Researcher: The target is the addiction module toxin RelE from Alphaproteobacteria: MPWRVRFEERAKKDMKRIGSVDRERIARFIRDRIVNRSDPREIGEALAGPFSGYWKYRIGDYRIIAAIEDEVVTVVVVRIGNRREVYR

The starting nanobody, numbered sequentially along its chain, is: QVQLVESGGGLVQAGGSLRLSCAASGFTVSDVSIWWYRQAPGKEREWVAAIFDVGDLTWYADSVKGRFTISRDNAKNTVYLQMNSLKPEDTAVYYCNVLAPGRGGRSEEYWGQGTQVTVSA

The predicted pose of the binder on its target:
Amino acid sequence: MPWRVRFEERAKKDMKRIGSVDRERIARFIRDRIVNRSDPREIGEALAGPFSGYWKYRIGDYRIIAAIEDEVVTVVVVRIGNRREVYR
Amino acid sequence: QVQLVESGGGLVQAGGSLRLSCAASGFTVSDVSIWWYRQAPGKEREWVAAIFDVGDLTWYADSVKGRFTISRDNAKNTVYLQMNSLKPEDTAVYYCNVLAPGRGGRSEEYWGQGTQVTVSA
Repeated sequence: MPWRVRFEERAKKDMKRIGSVDRERIARFIRDRIVNRSDPREIGEALAGPFSGYWKYRIGDYRIIAAIEDEVVTVVVVRIGNRREVYR
Repeated sequence: QVQLVESGGGLVQAGGSLRLSCAASGFTVSDVSIWWYRQAPGKEREWVAAIFDVGDLTWYADSVKGRFTISRDNAKNTVYLQMNSLKPEDTAVYYCNVLAPGRGGRSEEYWGQGTQVTVSA
């Protein structure tokens, strides 16, 4: 059963700043690789420090920062950007 | 308050078509991802189709791929499920579902009341 996905407002703004081709590729990665599995953590990296509790995913030069909500079987995307911008 | 109202169900012969609607209030359908589920008598609720709020990407369960199409009409704040080549196995109550940020930022899920689809042989 696939996980549901929700985008926080900052992540939606991040996506609007990305060109349409890369935006579609990122959305396909979320659909096909992150949420289409029993545990979305499998291909992610747990973050620490000020980002403790979040997960990171890589697609080319882009990074996706997400929270995992087990109670509602949902991946919440909080940021999307290149590796230098996504932590800002 | 977030509300979802499904409509468009009914009785149809096998091979026929129906278009389900999910009318939304309290949020804008282009701002959220929307899922369709169905539940047949005596079975667990199963996922059918989804439309993402970014990239306009769609996703379908294997059992309906090629027969069902999800879309949205932002002017009417409504999501549709076009169901073609219907089979008796598609008989179920169909629900739409969304997730929105609740108090404290955690997701809260919302369901419609459902619309019955019955496909006769």

What is the site like?

Modeller: The target offers strands carrying Arg4, Val5, Arg6, Phe7 and Glu69, beside helices carrying Lys12, Met15, Ala27 and Arg31. All structures and binding effects here are computed, not measured. Each design changes the template, the best nanobody so far.

Researcher: What happens with aspartate 31 to leucine in CDR1 and phenylalanine 52 to proline in CDR2?

Modeller: The pair is predicted to be harmful. Binder Asp31 loses its backbone hydrogen bond to target Lys12, and proline keeps none of Phe52's packing against target Val5 and Arg31. The nanobody settles into a different pose.

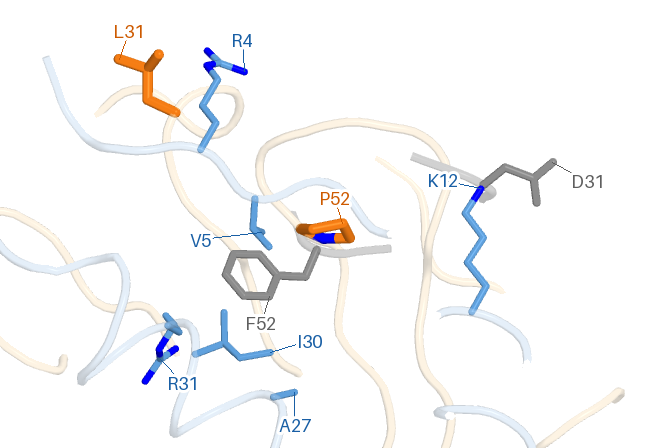
Phenylalanine 52 to proline and aspartate 31 to leucine near target Val5, Lys12 and Arg31, with old side chains gray, new ones orange and the target blue. Each close-up shows one of several predicted models, with close polar atoms joined by dashes; the text counts only contacts that most of the models share.

Researcher: And aspartate 31 to glutamate with serine 33 to arginine, both in CDR1?

Modeller: These are predicted to be very harmful, and no reliable complex emerges. Binder Ser33 only grazes target Val5, so a long, positive arginine may fit poorly there, though glutamate could also disturb the bond to target Lys12.

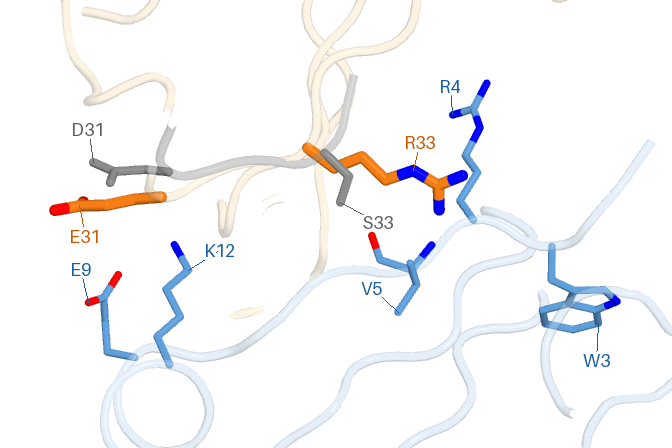
Serine 33 to arginine and aspartate 31 to glutamate, with target Val5 and Lys12.

Researcher: What about CDR2 valine 54 to serine, plus glycine 104 to phenylalanine and glutamate 109 to leucine in CDR3?

Modeller: This design is predicted to be harmful, and its pose shifts. Small, polar serine gives up valine's hydrophobic packing on target Phe7 and Met15, while leucine cannot keep the salt bridge to target Arg4. Binder position 104 makes no lasting contact either way.

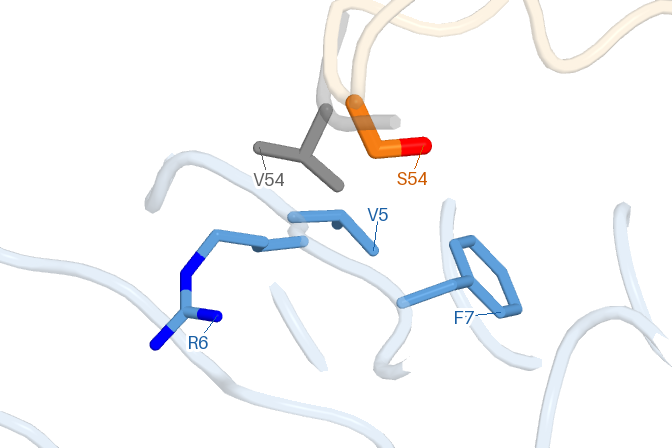
Valine 54 to serine, overlaid near target Val5, Arg6 and Phe7.

Researcher: Within CDR3, how do proline 101 to aspartate, serine 107 to alanine and glutamate 109 to glycine fare?

Modeller: Together they are predicted to be strongly harmful, leaving the placement uncertain. In the template, Pro101 rests on target Arg6, Ser107 hydrogen-bonds to target Arg6 and Glu69, and Glu109 pairs with target Arg4. Losing both the hydroxyl and that carboxylate probably loosens the loop's grip.

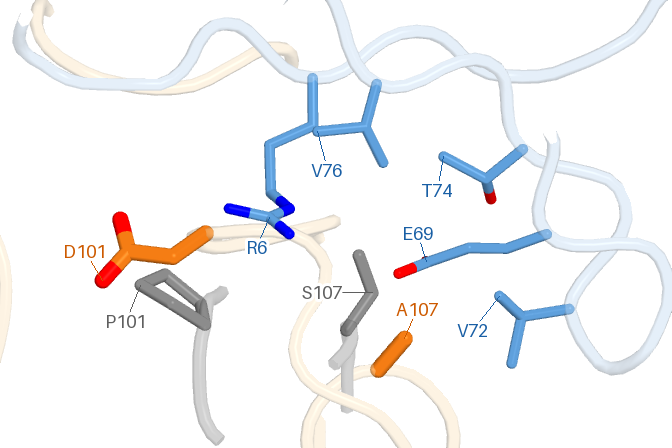
Serine 107 to alanine and proline 101 to aspartate, overlaid near target Arg6 and Glu69.

Researcher: Take phenylalanine 52 to glutamate with CDR3 arginine 106 to tyrosine.

Modeller: That combination is predicted to be very harmful, with no dependable pose. Binder Arg106 only brushes the target, so the likelier cause is putting a charge where Phe52 covers hydrophobic target Val5.

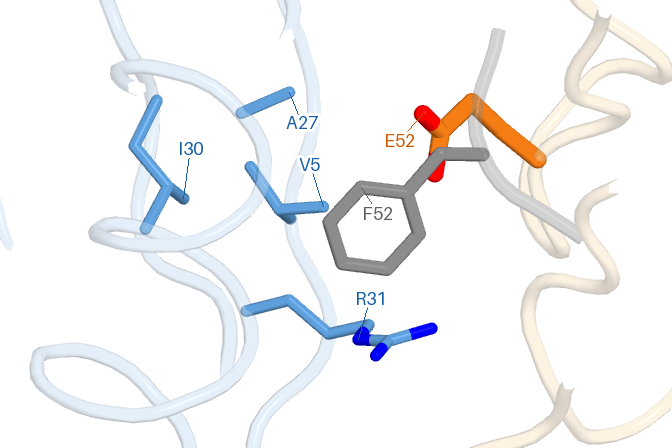
Phenylalanine 52 to glutamate, with target Val5, Ala27, Ile30 and Arg31.

Researcher: Suppose it is phenylalanine 52 to tyrosine, with CDR3 leucine 99 to serine?

Modeller: This is predicted to be severely harmful, and the binding mode is unresolved. Tyrosine adds a hydroxyl in largely nonpolar surroundings, and serine removes the bulk that Leu99 sets against target Arg4 and Thr74. Either could be responsible.

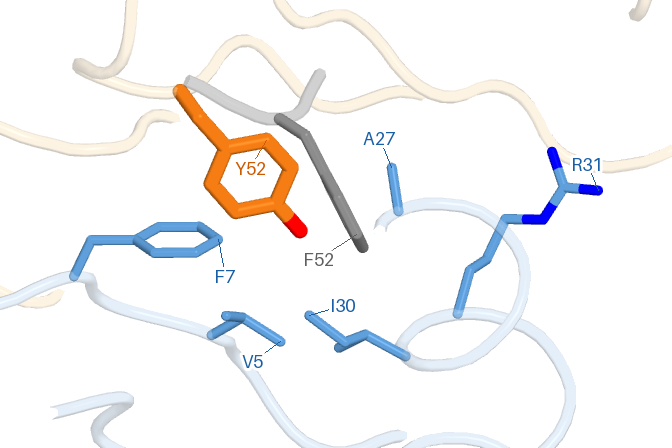
Phenylalanine 52 to tyrosine, with target Val5, Phe7 and Arg31.

Researcher: What comes of phenylalanine 52 to isoleucine and proline 101 to arginine?

Modeller: They are predicted to be helpful, and this becomes the template. Binder Ile52 stays hydrophobic but trades target Val5 and Arg31 for Phe7. Binder Arg101 still lies against target Arg6 and adds a salt bridge to target Glu8, which may offset having two positive charges so close. Elsewhere, the binder's Trp35 and Trp59 reach target Met1 and its Tyr37 meets target Arg4, though Trp59 leaves target Val35.

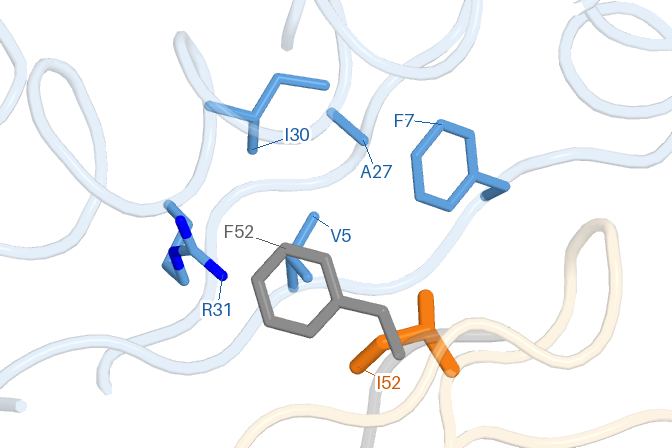
Phenylalanine 52 to isoleucine, with target Val5, Phe7 and Arg31.

Researcher: In CDR2, what about aspartate 53 to leucine and leucine 57 to proline?

Modeller: These changes are predicted to be very harmful. The binder still touches target Phe7 and Ala27, but Asp53's salt bridge to target Lys12 is gone, and proline may strain the loop. Framework Trp47 gains target Pro2, while binder Trp35, Tyr37 and Val54 lose their contacts with target Met1, Arg4 and Lys12, respectively.

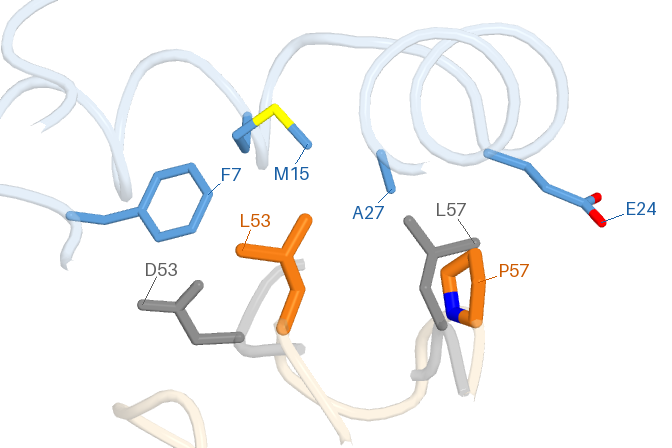
Aspartate 53 to leucine and leucine 57 to proline, overlaid near target Phe7 and Ala27.

Researcher: And leucine 57 to tryptophan with leucine 99 to arginine?

Modeller: The pairing is predicted to be strongly harmful, yielding no trustworthy complex. Arginine brings positive charge to where Leu99 meets target Arg4, so repulsion is plausible. Tryptophan might also be too large beside target Ala27.

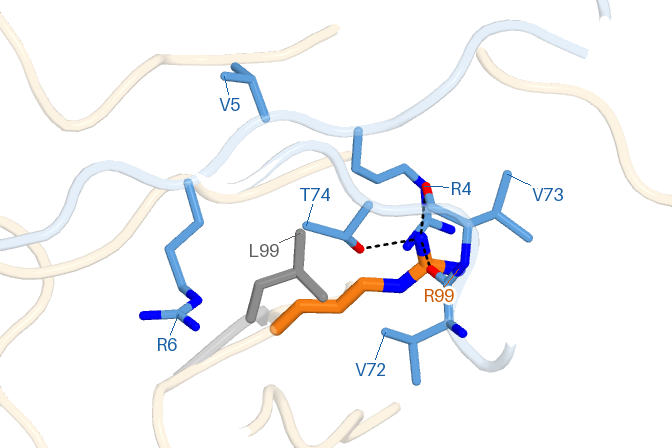
Leucine 99 to arginine, with target Arg4, Arg6 and Thr74.

Researcher: How about leucine 57 to glutamate, arginine 101 to proline and glutamate 109 to aspartate?

Modeller: All together, they are predicted to be very harmful, and the pose is uncertain. Proline forfeits the salt bridge to target Glu8, the shorter aspartate may not reach target Arg4, and glutamate puts charge where leucine meets nonpolar target Ala27.

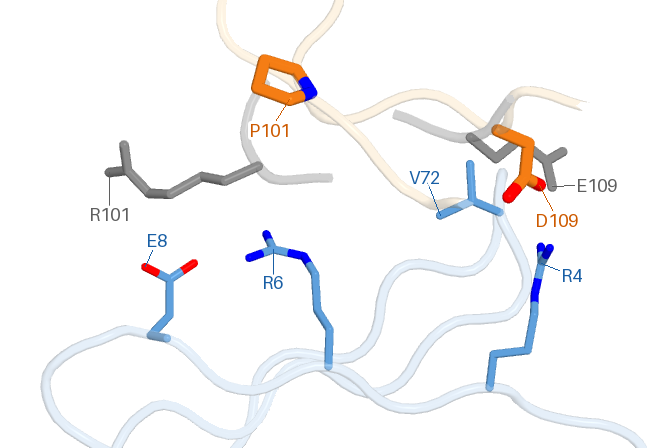
Arginine 101 to proline and glutamate 109 to aspartate, overlaid near target Arg4, Arg6 and Glu8.

Researcher: Consider CDR2 tryptophan 59 to tyrosine with leucine 99 to serine.

Modeller: This design is predicted to be severely harmful, with no convincing placement. Binder Trp59 spans target Met1, Val5 and Arg31, which a smaller ring may cover less well. Serine again removes Leu99's packing, so the two effects cannot be separated.

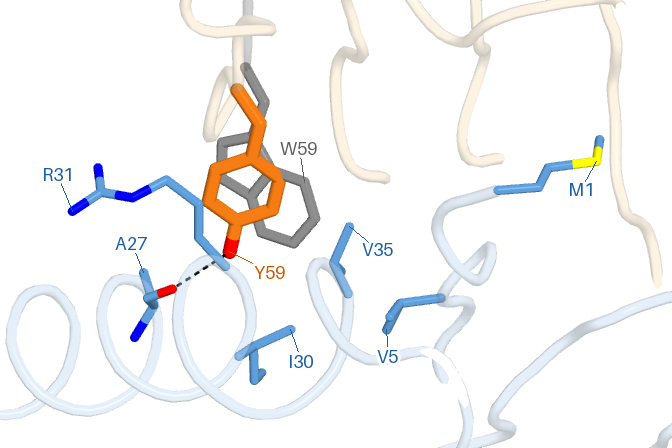
Tryptophan 59 to tyrosine, with target Met1, Val5 and Arg31.

Researcher: What of leucine 57 to phenylalanine, with alanine 100 to threonine and glycine 105 to tryptophan in CDR3?

Modeller: The set is predicted to be helpful and is carried forward as the template. Binder Phe57 extends the helix contact from target Ala27 to Arg23 and Glu24, a likely source of the gain. Binder Thr100, like alanine, only skims target Arg6, while Trp105 loses glycine's backbone hydrogen bond to it. The binder's Leu99 picks up target Val72, and its Arg101 stops packing against target Arg6.

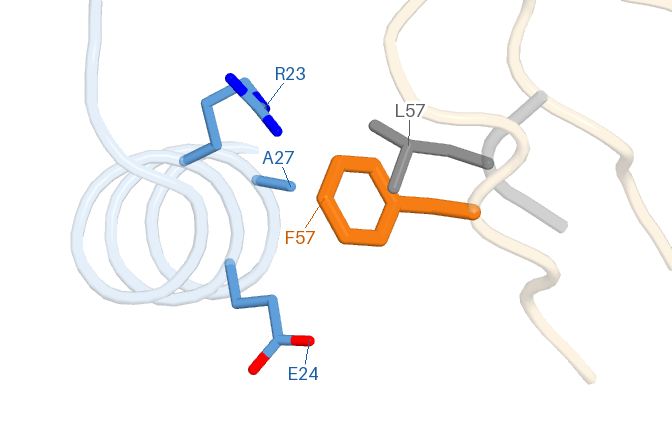
Leucine 57 to phenylalanine, with target Arg23, Glu24 and Ala27.

Researcher: Now valine 54 to isoleucine, phenylalanine 57 to leucine and serine 107 to threonine?

Modeller: Those are predicted to be harmful. Binder Ile54 keeps valine's partners, and Thr107 keeps the side-chain hydrogen bonds and adds packing on target Arg6 and Val72, but loses the backbone bond to target Glu69. Binder Leu57 hardly reaches target Ala27, and Leu99 loses target Val72. The shrunken helix contact fits the idea that the ring matters.

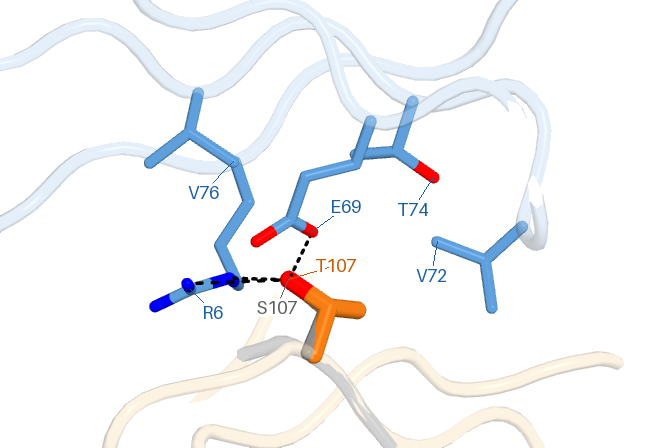
Serine 107 to threonine, with target Arg6, Glu69 and Val72.

Researcher: And tryptophan 59 to tyrosine with leucine 99 to tyrosine?

Modeller: The two are predicted to be very harmful, giving no reliable pose. A rigid ring may not fit where Leu99 nestles against target Arg4, Val72 and Thr74, and Trp59's broad face is again reduced.

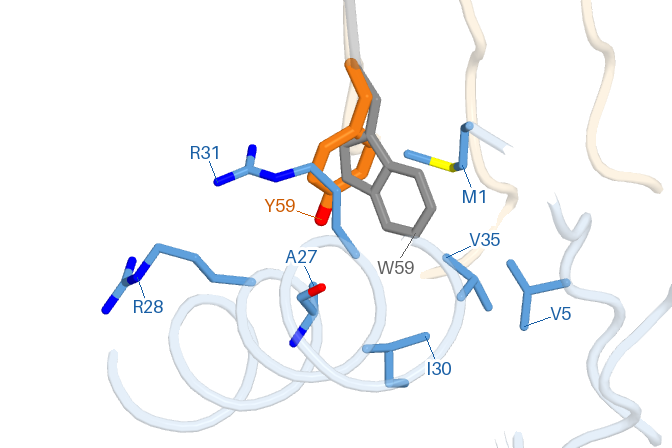
Tryptophan 59 to tyrosine, overlaid near target Met1, Val5 and Arg31.

Researcher: What happens with asparagine 97 to leucine and tryptophan 105 to glycine in CDR3?

Modeller: This is predicted to be helpful, making it the template. Binder Gly105 regains its backbone hydrogen bond to target Arg6, perhaps because glycine lets the loop bend freely. Leucine packs against target Arg4 in place of asparagine's hydrogen bond, and framework Tyr37 switches from packing to supplying one. Binder Arg101 settles back on target Arg6, and Glu109 replaces Leu99 against target Val72.

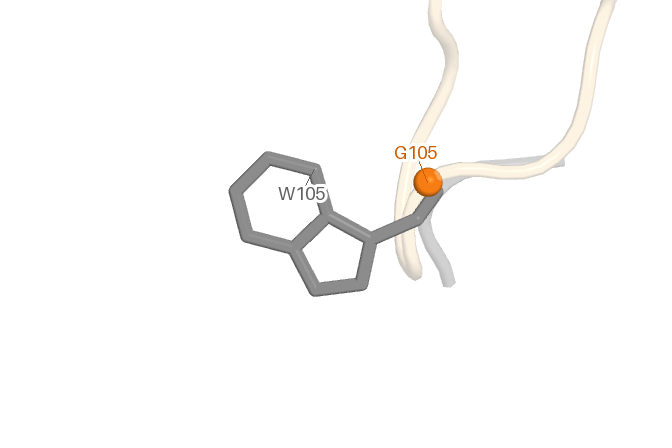
Tryptophan 105 to glycine, with no target residue near enough to draw.

Researcher: How do aspartate 31 to tyrosine, valine 54 to glutamate and phenylalanine 57 to valine fare?

Modeller: They are predicted to be strongly harmful. The nanobody moves elsewhere, with its Glu54 pairing with target Arg58, its Val57 against target Arg83 and Tyr87, and its Tyr31 making no stable contact. Losing the hydrophobic hold on target Phe7, Met15 and Ala27 probably releases the original pose.

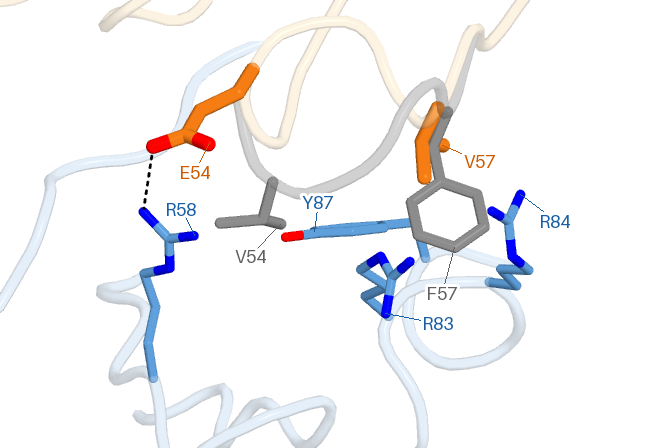
Phenylalanine 57 to valine and valine 54 to glutamate, overlaid near target Arg58, Arg83 and Tyr87.

Researcher: Which design is best overall?

Modeller: The one carrying Ile52, Phe57, Leu97, Thr100 and Arg101 is predicted to be far better than the start, with a confidently modelled interface: QVQLVESGGGLVQAGGSLRLSCAASGFTVSDVSIWWYRQAPGKEREWVAAIIDVGDFTWYADSVKGRFTISRDNAKNTVYLQMNSLKPEDTAVYYCLVLTRGRGGRSEEYWGQGTQVTVSA

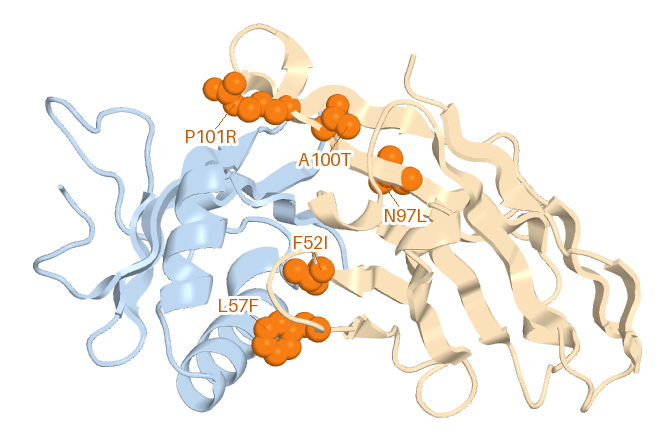
The final complex, with the target pale blue, the binder pale orange and side chains differing from the start as orange spheres.

Researcher: So what does this target want from a binder?

Modeller: The predictions favor a largely hydrophobic CDR2, with Ile52 and Val54 on target Phe7, Phe57 along the helix at target Ala27, and Trp59 over target Val5, Ile30 and Arg31. Beside them, binder Asp53 and the Asp31 backbone hold target Lys12.

On the strands, they favor surrounding target Arg4 with the binder's Trp35, Leu97 and Leu99 for packing, Tyr37 for a hydrogen bond and Glu109 for charge. Binder Gly105 and Ser107 hydrogen-bond to target Arg6, Ser107 also holds target Glu69, and Arg101 pairs with target Glu8.

They disfavor polar residues or proline at the binder's hydrophobic CDR2 positions, replacing Leu99 or Trp59, and giving up the salt bridges. Because the changes come in groups, each single-position preference remains an inference.